# Designing a minibinder against a putative tail fiber assembly protein

Target, a putative tail fiber assembly protein from Enterobacterales: MGKMRVAGADGLPAWGDIPPAPPPTLEQLQQQAESQKWSLIQPIRGKIEPLQDAVYLNIATDEEIVALTEWHRYRLALYRVDCTTAPDVQWPEQPK

Starting binder: DERAERIVSDLFEDADFTVRVEVRKSGKRLSRREIRELARKTLAERFRDLPTEEEKRLFRRMFSPELARIIRRAAELQRRRRR

This is the structural model for those sequences.
Amino acid sequence: MGKMRVAGADGLPAWGDIPPAPPPTLEQLQQQAESQKWSLIQPIRGKIEPLQDAVYLNIATDEEIVALTEWHRYRLALYRVDCTTAPDVQWPEQPK
Amino acid sequence: DERAERIVSDLFEDADFTVRVEVRKSGKRLSRREIRELARKTLAERFRDLPTEEEKRLFRRMFSPELARIIRRAAELQRRRRR
């Protein structure tokens, strides 16, 4: 009686009436990895912009410059992620 | 392709930031030739990060004007830093 079985003999709706979802294809896994990649990239601008403002105003602390450097490096690493290696994609480590 | 344009724009932004940080960290006045060499090296390193031929083509098209812009902005930063 693991994940699914048919139990219609007792008159109750059975899990077996709902077919299991097919496993994802390689192409679907690669598409999911692409979506993940871009979902990780998109919010990085919000991390970078306030720090870059401090740099433009020449008031950034050394800690803010380090953080900004780490976010730029992470964004560049994300652009290089090879989603054709799904499901074994190597994701860079997010700053903080 | 709007994704390609965003990626290339981000790489030029990253390069501009990197050059500005390096000029700030040097603590000395760099010649315009030294700034140009730093900016060119930085842009060449960013070029290697581009995954597609469309992005590489767009980067190559924008390289000369963006290089000039980065040099100008770094020289302006250095000039305004009188403490």

Nothing here was measured in a lab: every structure and every outcome is a computational prediction.

## The start of helix 1

Problem: Binder R3 rests against target W38. Does mutating R to E at position 3 make a better or a worse binder than the parent, the best design so far?

Solution: A worse binder, by prediction. The mutant has no reliable pose. Glutamate probably suits the tryptophan ring less well than a long, positive arginine.

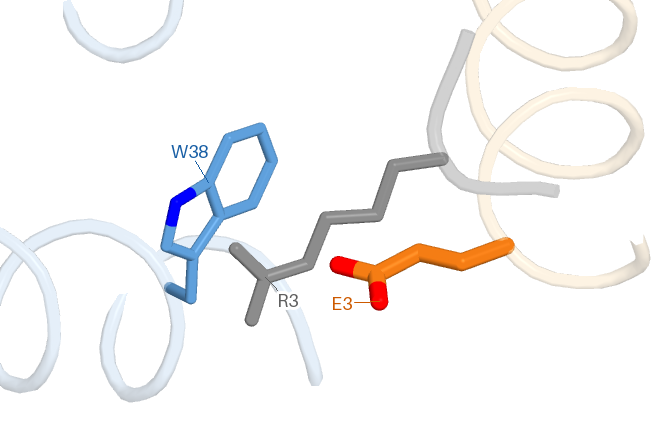
R to E at position 3 beside target W38, with the old side chain gray, the new one orange and target residues blue. In every panel, a dashed line is a polar contact in that particular model; the description keeps to bonds found in a majority of the models.

Problem: Binder D14 hydrogen-bonds to target H72 and touches L76. Does binding get worse or better with D to N at position 14 plus R to K at position 3, beside target W38?

Solution: Worse, most likely, and the pose is uncertain. Lysine keeps the charge but lacks arginine's flat tip, while asparagine removes a charge. Either could matter.

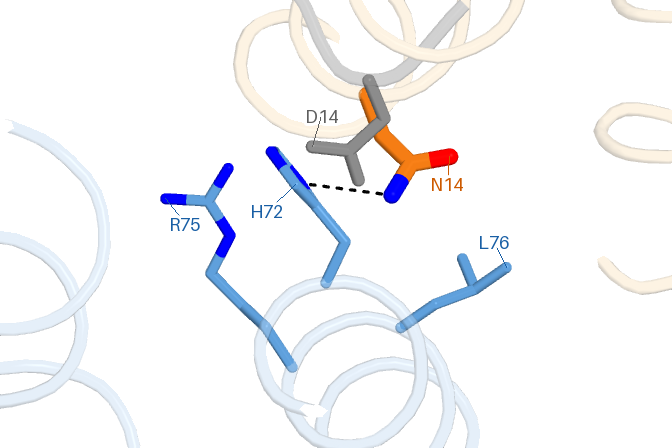
D to N at position 14, near target H72, R75 and L76.

Problem: Binder E13 hydrogen-bonds to target Q52 and pairs with R75. With E to V at position 13 and R to I at position 3, beside target W38, should we expect improvement?

Solution: No, expect a decline. No dependable pose emerges. Valine cannot make glutamate's polar contacts, though losing R3 might alone explain the result.

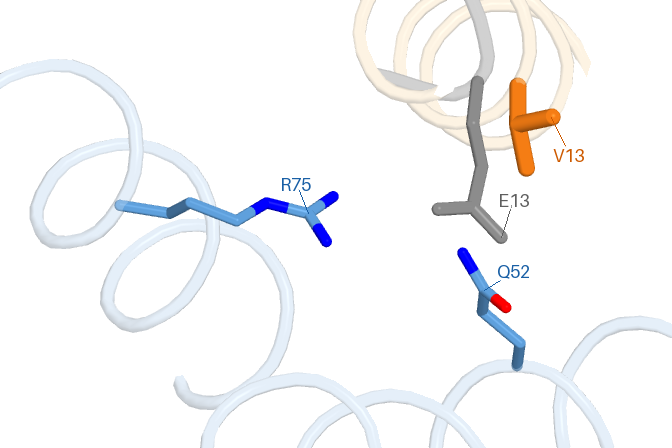
E to V at position 13, near target Q52 and R75.

Problem: Binder I7 packs against target W38 and Y79. What happens to binding with I to A at position 7?

Solution: It likely goes up, and this mutant becomes the parent. A7 touches only Y79. A smaller side chain may let the helix settle more comfortably beside the two rings.

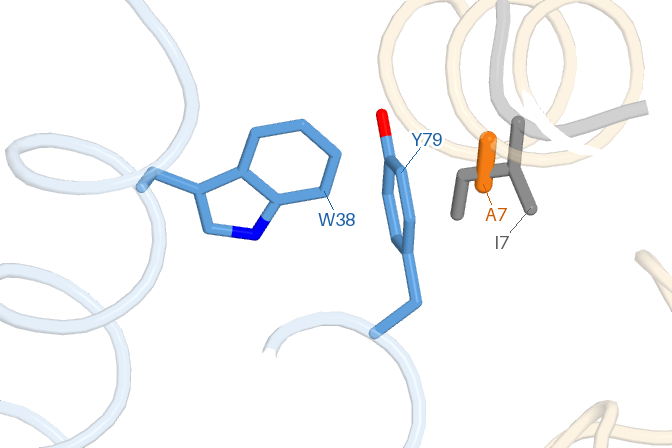
I to A at position 7, near target W38 and Y79.

## The middle of helix 1

Problem: Binder F17 lies against target L68, T69 and H72, while loop residue P51 makes no steady contact. True or false: F to S at position 17 with P to I at position 51 would favor binding.

Solution: False; it is predicted to disfavor binding strongly, leaving no trustworthy pose. Serine probably leaves the ring's site unfilled, although the loop mutation may contribute.

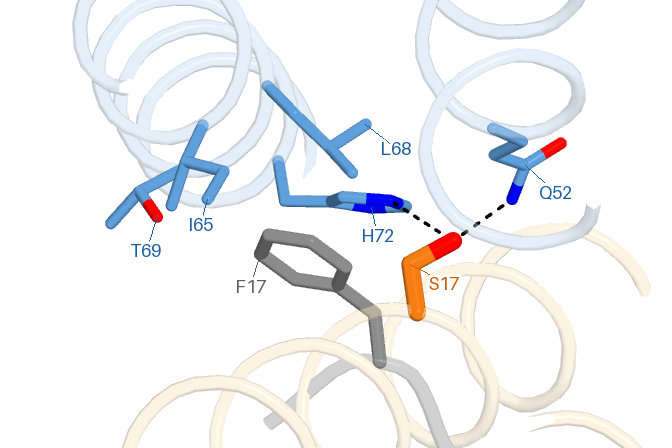
F to S at position 17, near target L68, T69 and H72.

Problem: Does F to D at position 17 alone, replacing the ring against target L68, T69 and H72, make a better or a worse binder?

Solution: A far worse binder, in the model. D17 hydrogen-bonds to target Q52 and H72 and still touches L68, but binder R6 and D14 lose their hydrogen bonds to Q42 and H72. The new polar contacts apparently cannot replace a large hydrophobic ring.

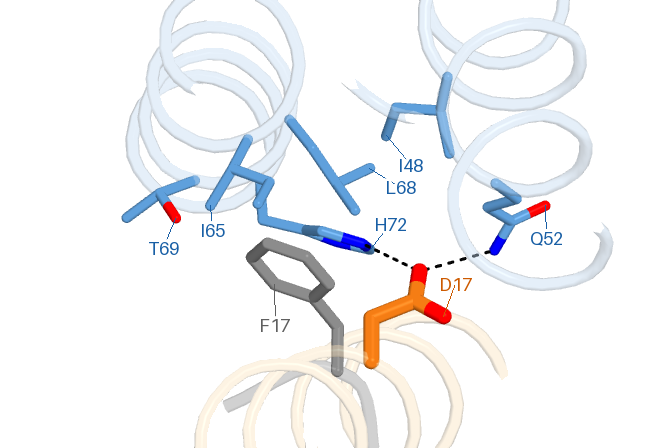
F to D at position 17, near target Q52, L68, T69 and H72.

Problem: Binder D10 forms salt bridges with target R45 and R75 and hydrogen-bonds to Y79. Does binding get worse or better with D to N at position 10 and F to N at position 17, beside target L68?

Solution: Much worse, most likely, with no clear pose. The mutant gives up both the charge between two arginines and the ring, and either loss could suffice.

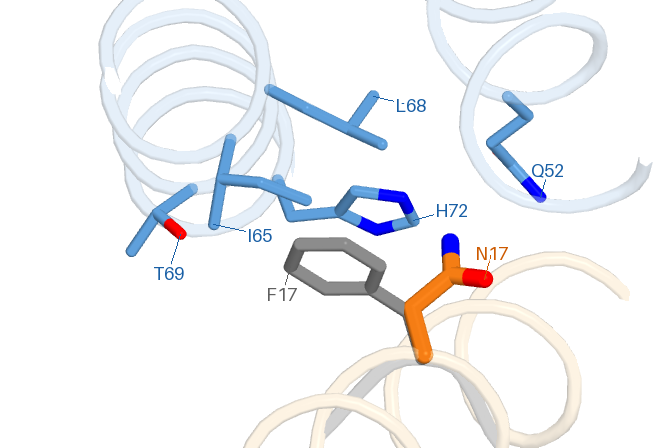
F to N at position 17, laid onto the parent's pose near target L68, T69 and H72.

Problem: At the same two sites, should we expect improvement from D to Y at position 10 and F to Y at position 17?

Solution: No, expect a steep decline. The placement is unreliable. Position 17 stays aromatic but gains a hydroxyl, and position 10 trades charge for bulk, so this does not show whether Y17 alone is tolerated.

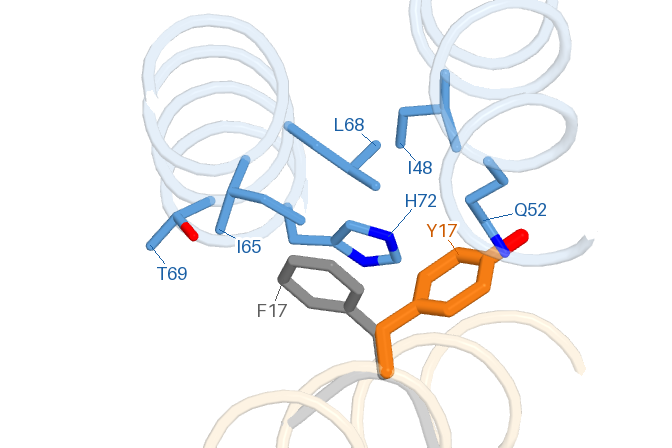
F to Y at position 17, laid onto the parent's pose near target L68, T69 and H72.

Problem: Binder R46, on helix 2, touches target L76 and sits near the like-charged R80. What happens with R to E at position 46 plus F to V at position 17, beside target L68 and H72?

Solution: Binding likely falls sharply, and the pose is unresolved. Valine may be too small to replace the ring, and any benefit from the charge reversal is hidden.

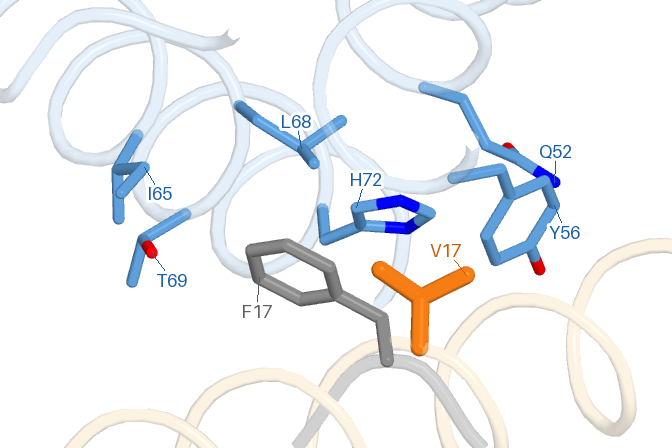
F to V at position 17, near target L68, T69 and H72.

## Around target Q42, R45 and R75

Problem: Binder R6 hydrogen-bonds to target Q42 near the positive R45, and binder D14 bonds to target H72. True or false: R to F at position 6 with D to H at position 14 would favor binding.

Solution: False; predicted binding is far weaker, with no settled pose. Phenylalanine cannot keep the Q42 bonds and histidine may fit poorly against H72, but their effects cannot be separated.

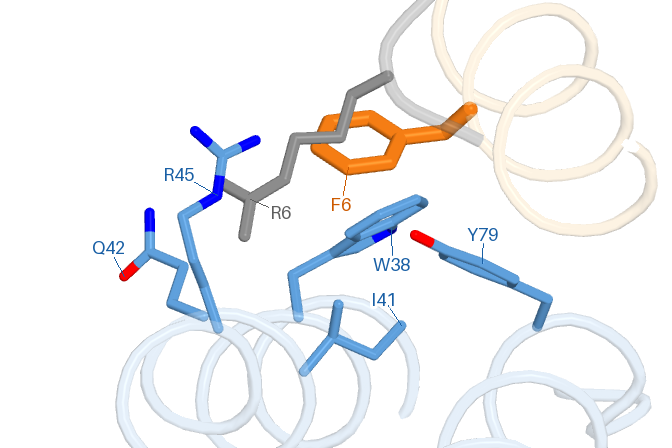
R to F at position 6, near target W38, Q42 and R45.

Problem: Binder R24 touches target I65 and bonds to the backbone of A60. Does R to Q at position 24, with R to Q at position 6 beside target Q42, make a better or a worse binder?

Solution: Neither; predicted binding stays comparable, and the parent is kept. Q6 packs against target W38, while Q24 has no lasting contact. Both mutations may be neutral, or they may cancel.

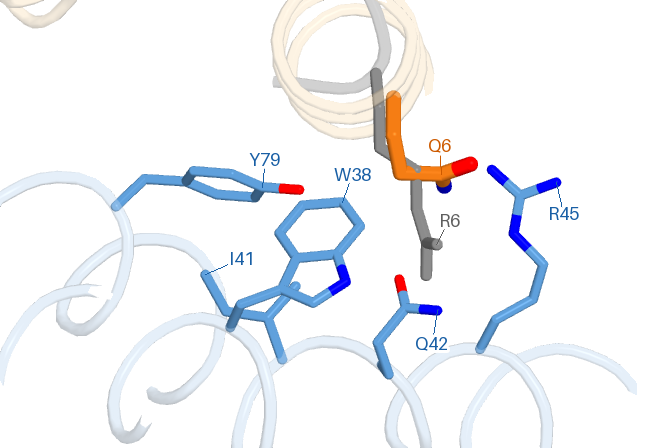
R to Q at position 6, near target W38, Q42 and R45.

Problem: Does binding get worse or better when R to Q at position 6, beside target Q42 and R45, is paired with P to K at position 51, where proline makes no steady contact?

Solution: Better, most likely, and both mutations carry forward. Q6 again meets target W38, and K51 grazes K37, Y79, R80 and V81, though binder R24 loses its contacts. Less repulsion from target R45 or a more flexible loop may help; neither mutation is tested alone.

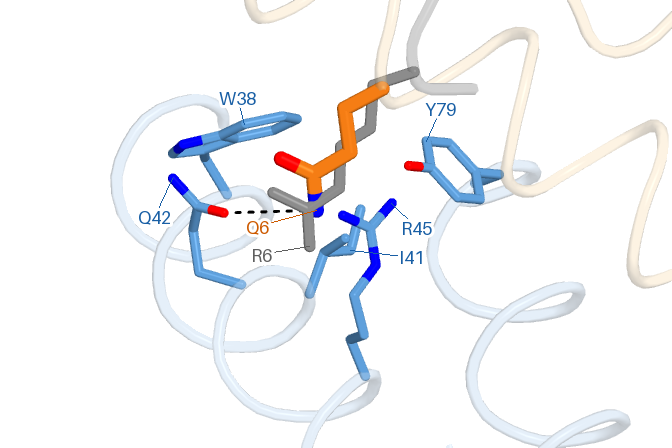
R to Q at position 6, beside target W38, I41, Q42 and R45.

Problem: Binder A7 touches target Y79, and binder F17 covers target L68, T69 and H72. Should we expect improvement from A to S at position 7 and F to R at position 17?

Solution: No, expect a large decline, without a credible pose. Both sites turn polar, and arginine plausibly suits the ring's partly hydrophobic site poorly.

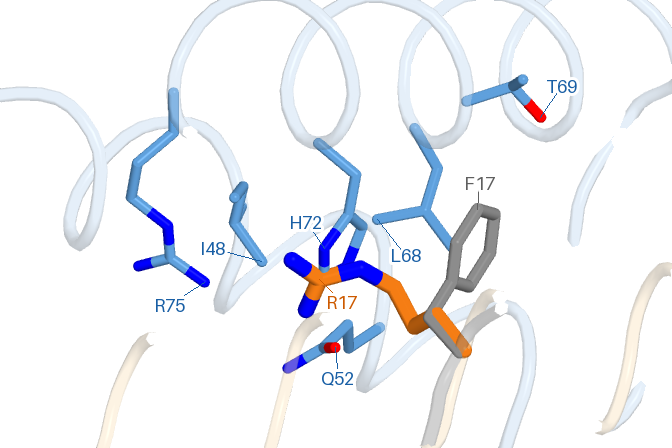
F to R at position 17, laid onto the parent's pose near target L68, H72 and R75.

Problem: Binder D10 and E13 both pair with target R75. What happens with D to E at position 10 and E to R at position 13?

Solution: Binding likely drops a long way, and the pose is uncertain. The longer acid may sit badly, and R13 would bring a positive charge toward target R75.

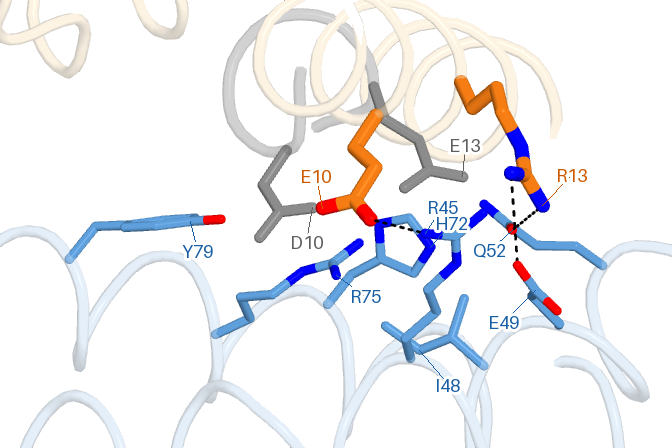
D to E at position 10 and E to R at position 13, near target R45, Q52 and R75.

Problem: Binder D10 bridges target R45 and R75, and binder R46 touches target L76. True or false: D to E at position 10 with R to K at position 46 would favor binding.

Solution: False; the prediction is far worse, with no reliable pose. Both charges are preserved, which suggests that length or shape matters at one or both sites.

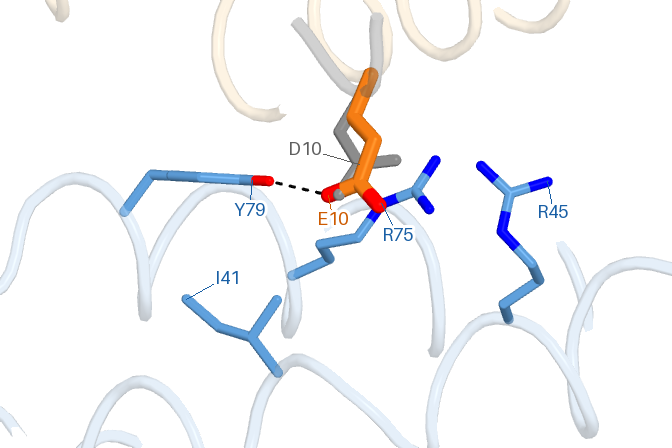
D to E at position 10, near target R45, R75 and Y79.

## Around target Q52, V55 and Y56

Problem: In the parent, neither binder R20 nor binder R81 touches the target steadily. Do R to L at position 20 and R to V at position 81 make a better or a worse binder?

Solution: A better binder, by prediction, and the new parent. L20 packs against target V55 and Y56, while binder V81 brushes target N58. Binder E13 also gains contact with target I48. Leucine covering a hydrophobic patch is a plausible cause, though the mutations are not separated.

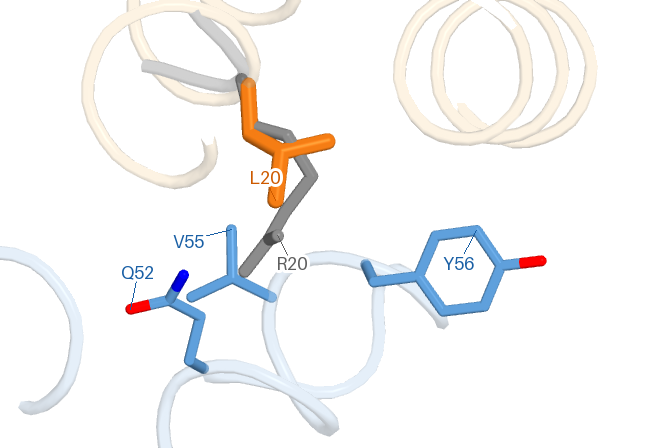
R to L at position 20, with the old binder laid onto the new pose near target V55 and Y56.

Problem: Binder E13 pairs with target R75 and touches I48, but lies near the acidic E49; binder R83 has no steady contact. Does binding get worse or better with E to S at position 13 and R to Q at position 83?

Solution: Most likely neither, so the parent stays. S13 hydrogen-bonds to target R75, and Q83 makes no lasting contact. That bond and less repulsion from E49 may offset the lost salt bridge.

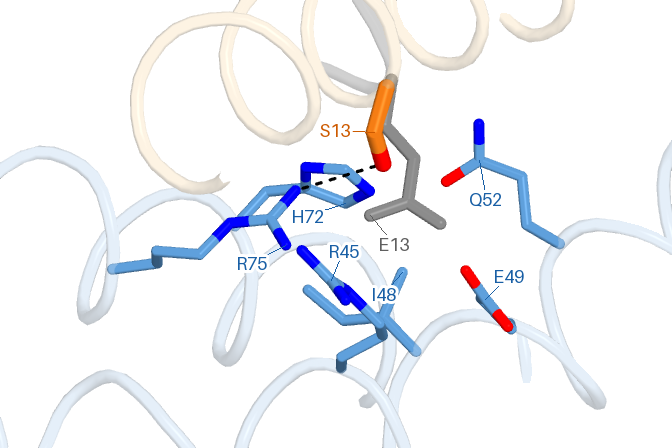
E to S at position 13, near target I48, E49, Q52 and R75.

Problem: Binder D16 hydrogen-bonds to target Q52, and binder V21 just reaches target I65. Should we expect improvement from D to L at position 16 and V to I at position 21?

Solution: No, expect a decline. I21 packs against I65, but L16 finds no steady partner, and contacts shift along helix 1. Losing the Q52 bond may outweigh the added packing.

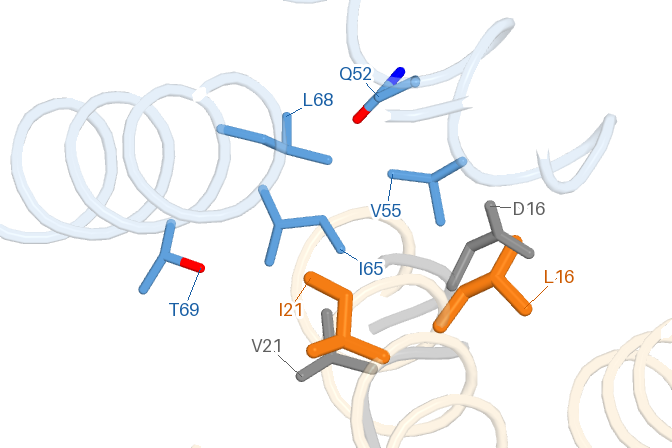
V to I at position 21 and D to L at position 16, near target Q52 and I65.

## What the target wants

The best design carries R to Q at position 6, I to A at 7, R to L at 20, P to K at 51 and R to V at 81. It is predicted to bind far better than the start, with a confidently modelled interface.

Its sequence: DERAEQAVSDLFEDADFTVLVEVRKSGKRLSRREIRELARKTLAERFRDLKTEEEKRLFRRMFSPELARIIRRAAELQRRVRR

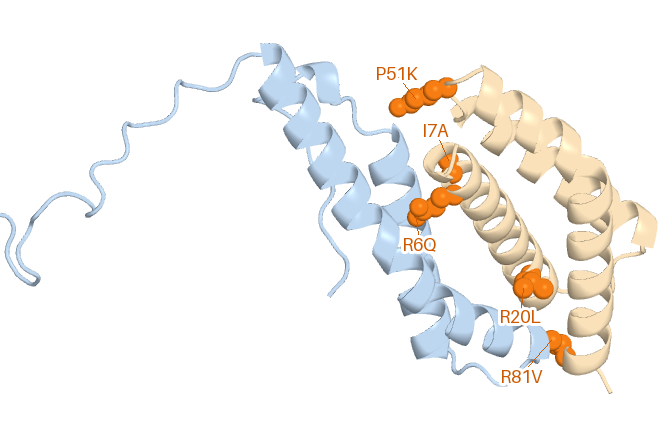
The final complex, with the target pale blue, the binder pale orange and the mutated side chains as orange spheres.

The predictions favor an interface carried by binder helix 1, with phenylalanine at 17 against target L68, T69 and H72, and aspartate at 10 between target R45 and R75. Every mutant altering either fares far worse, though only F to D at position 17 is tested alone.

Beside target W38 and Y79, they favor arginine at 3, a small alanine at 7 and, less certainly, neutral glutamine at 6. Leucine at 20 appears to suit target V55 and Y56. Aspartates at 14 and 16 supply hydrogen bonds to target H72 and Q52, while position 13 accepts glutamate or serine. Binder R46, K51 and helix 3 add contacts around the edges.

The predictions argue against shrinking or charging position 17, lengthening or neutralizing the acid at 10, and swapping hydrogen-bonding residues for hydrophobic ones along the target's polar stretch around Q52 and R75.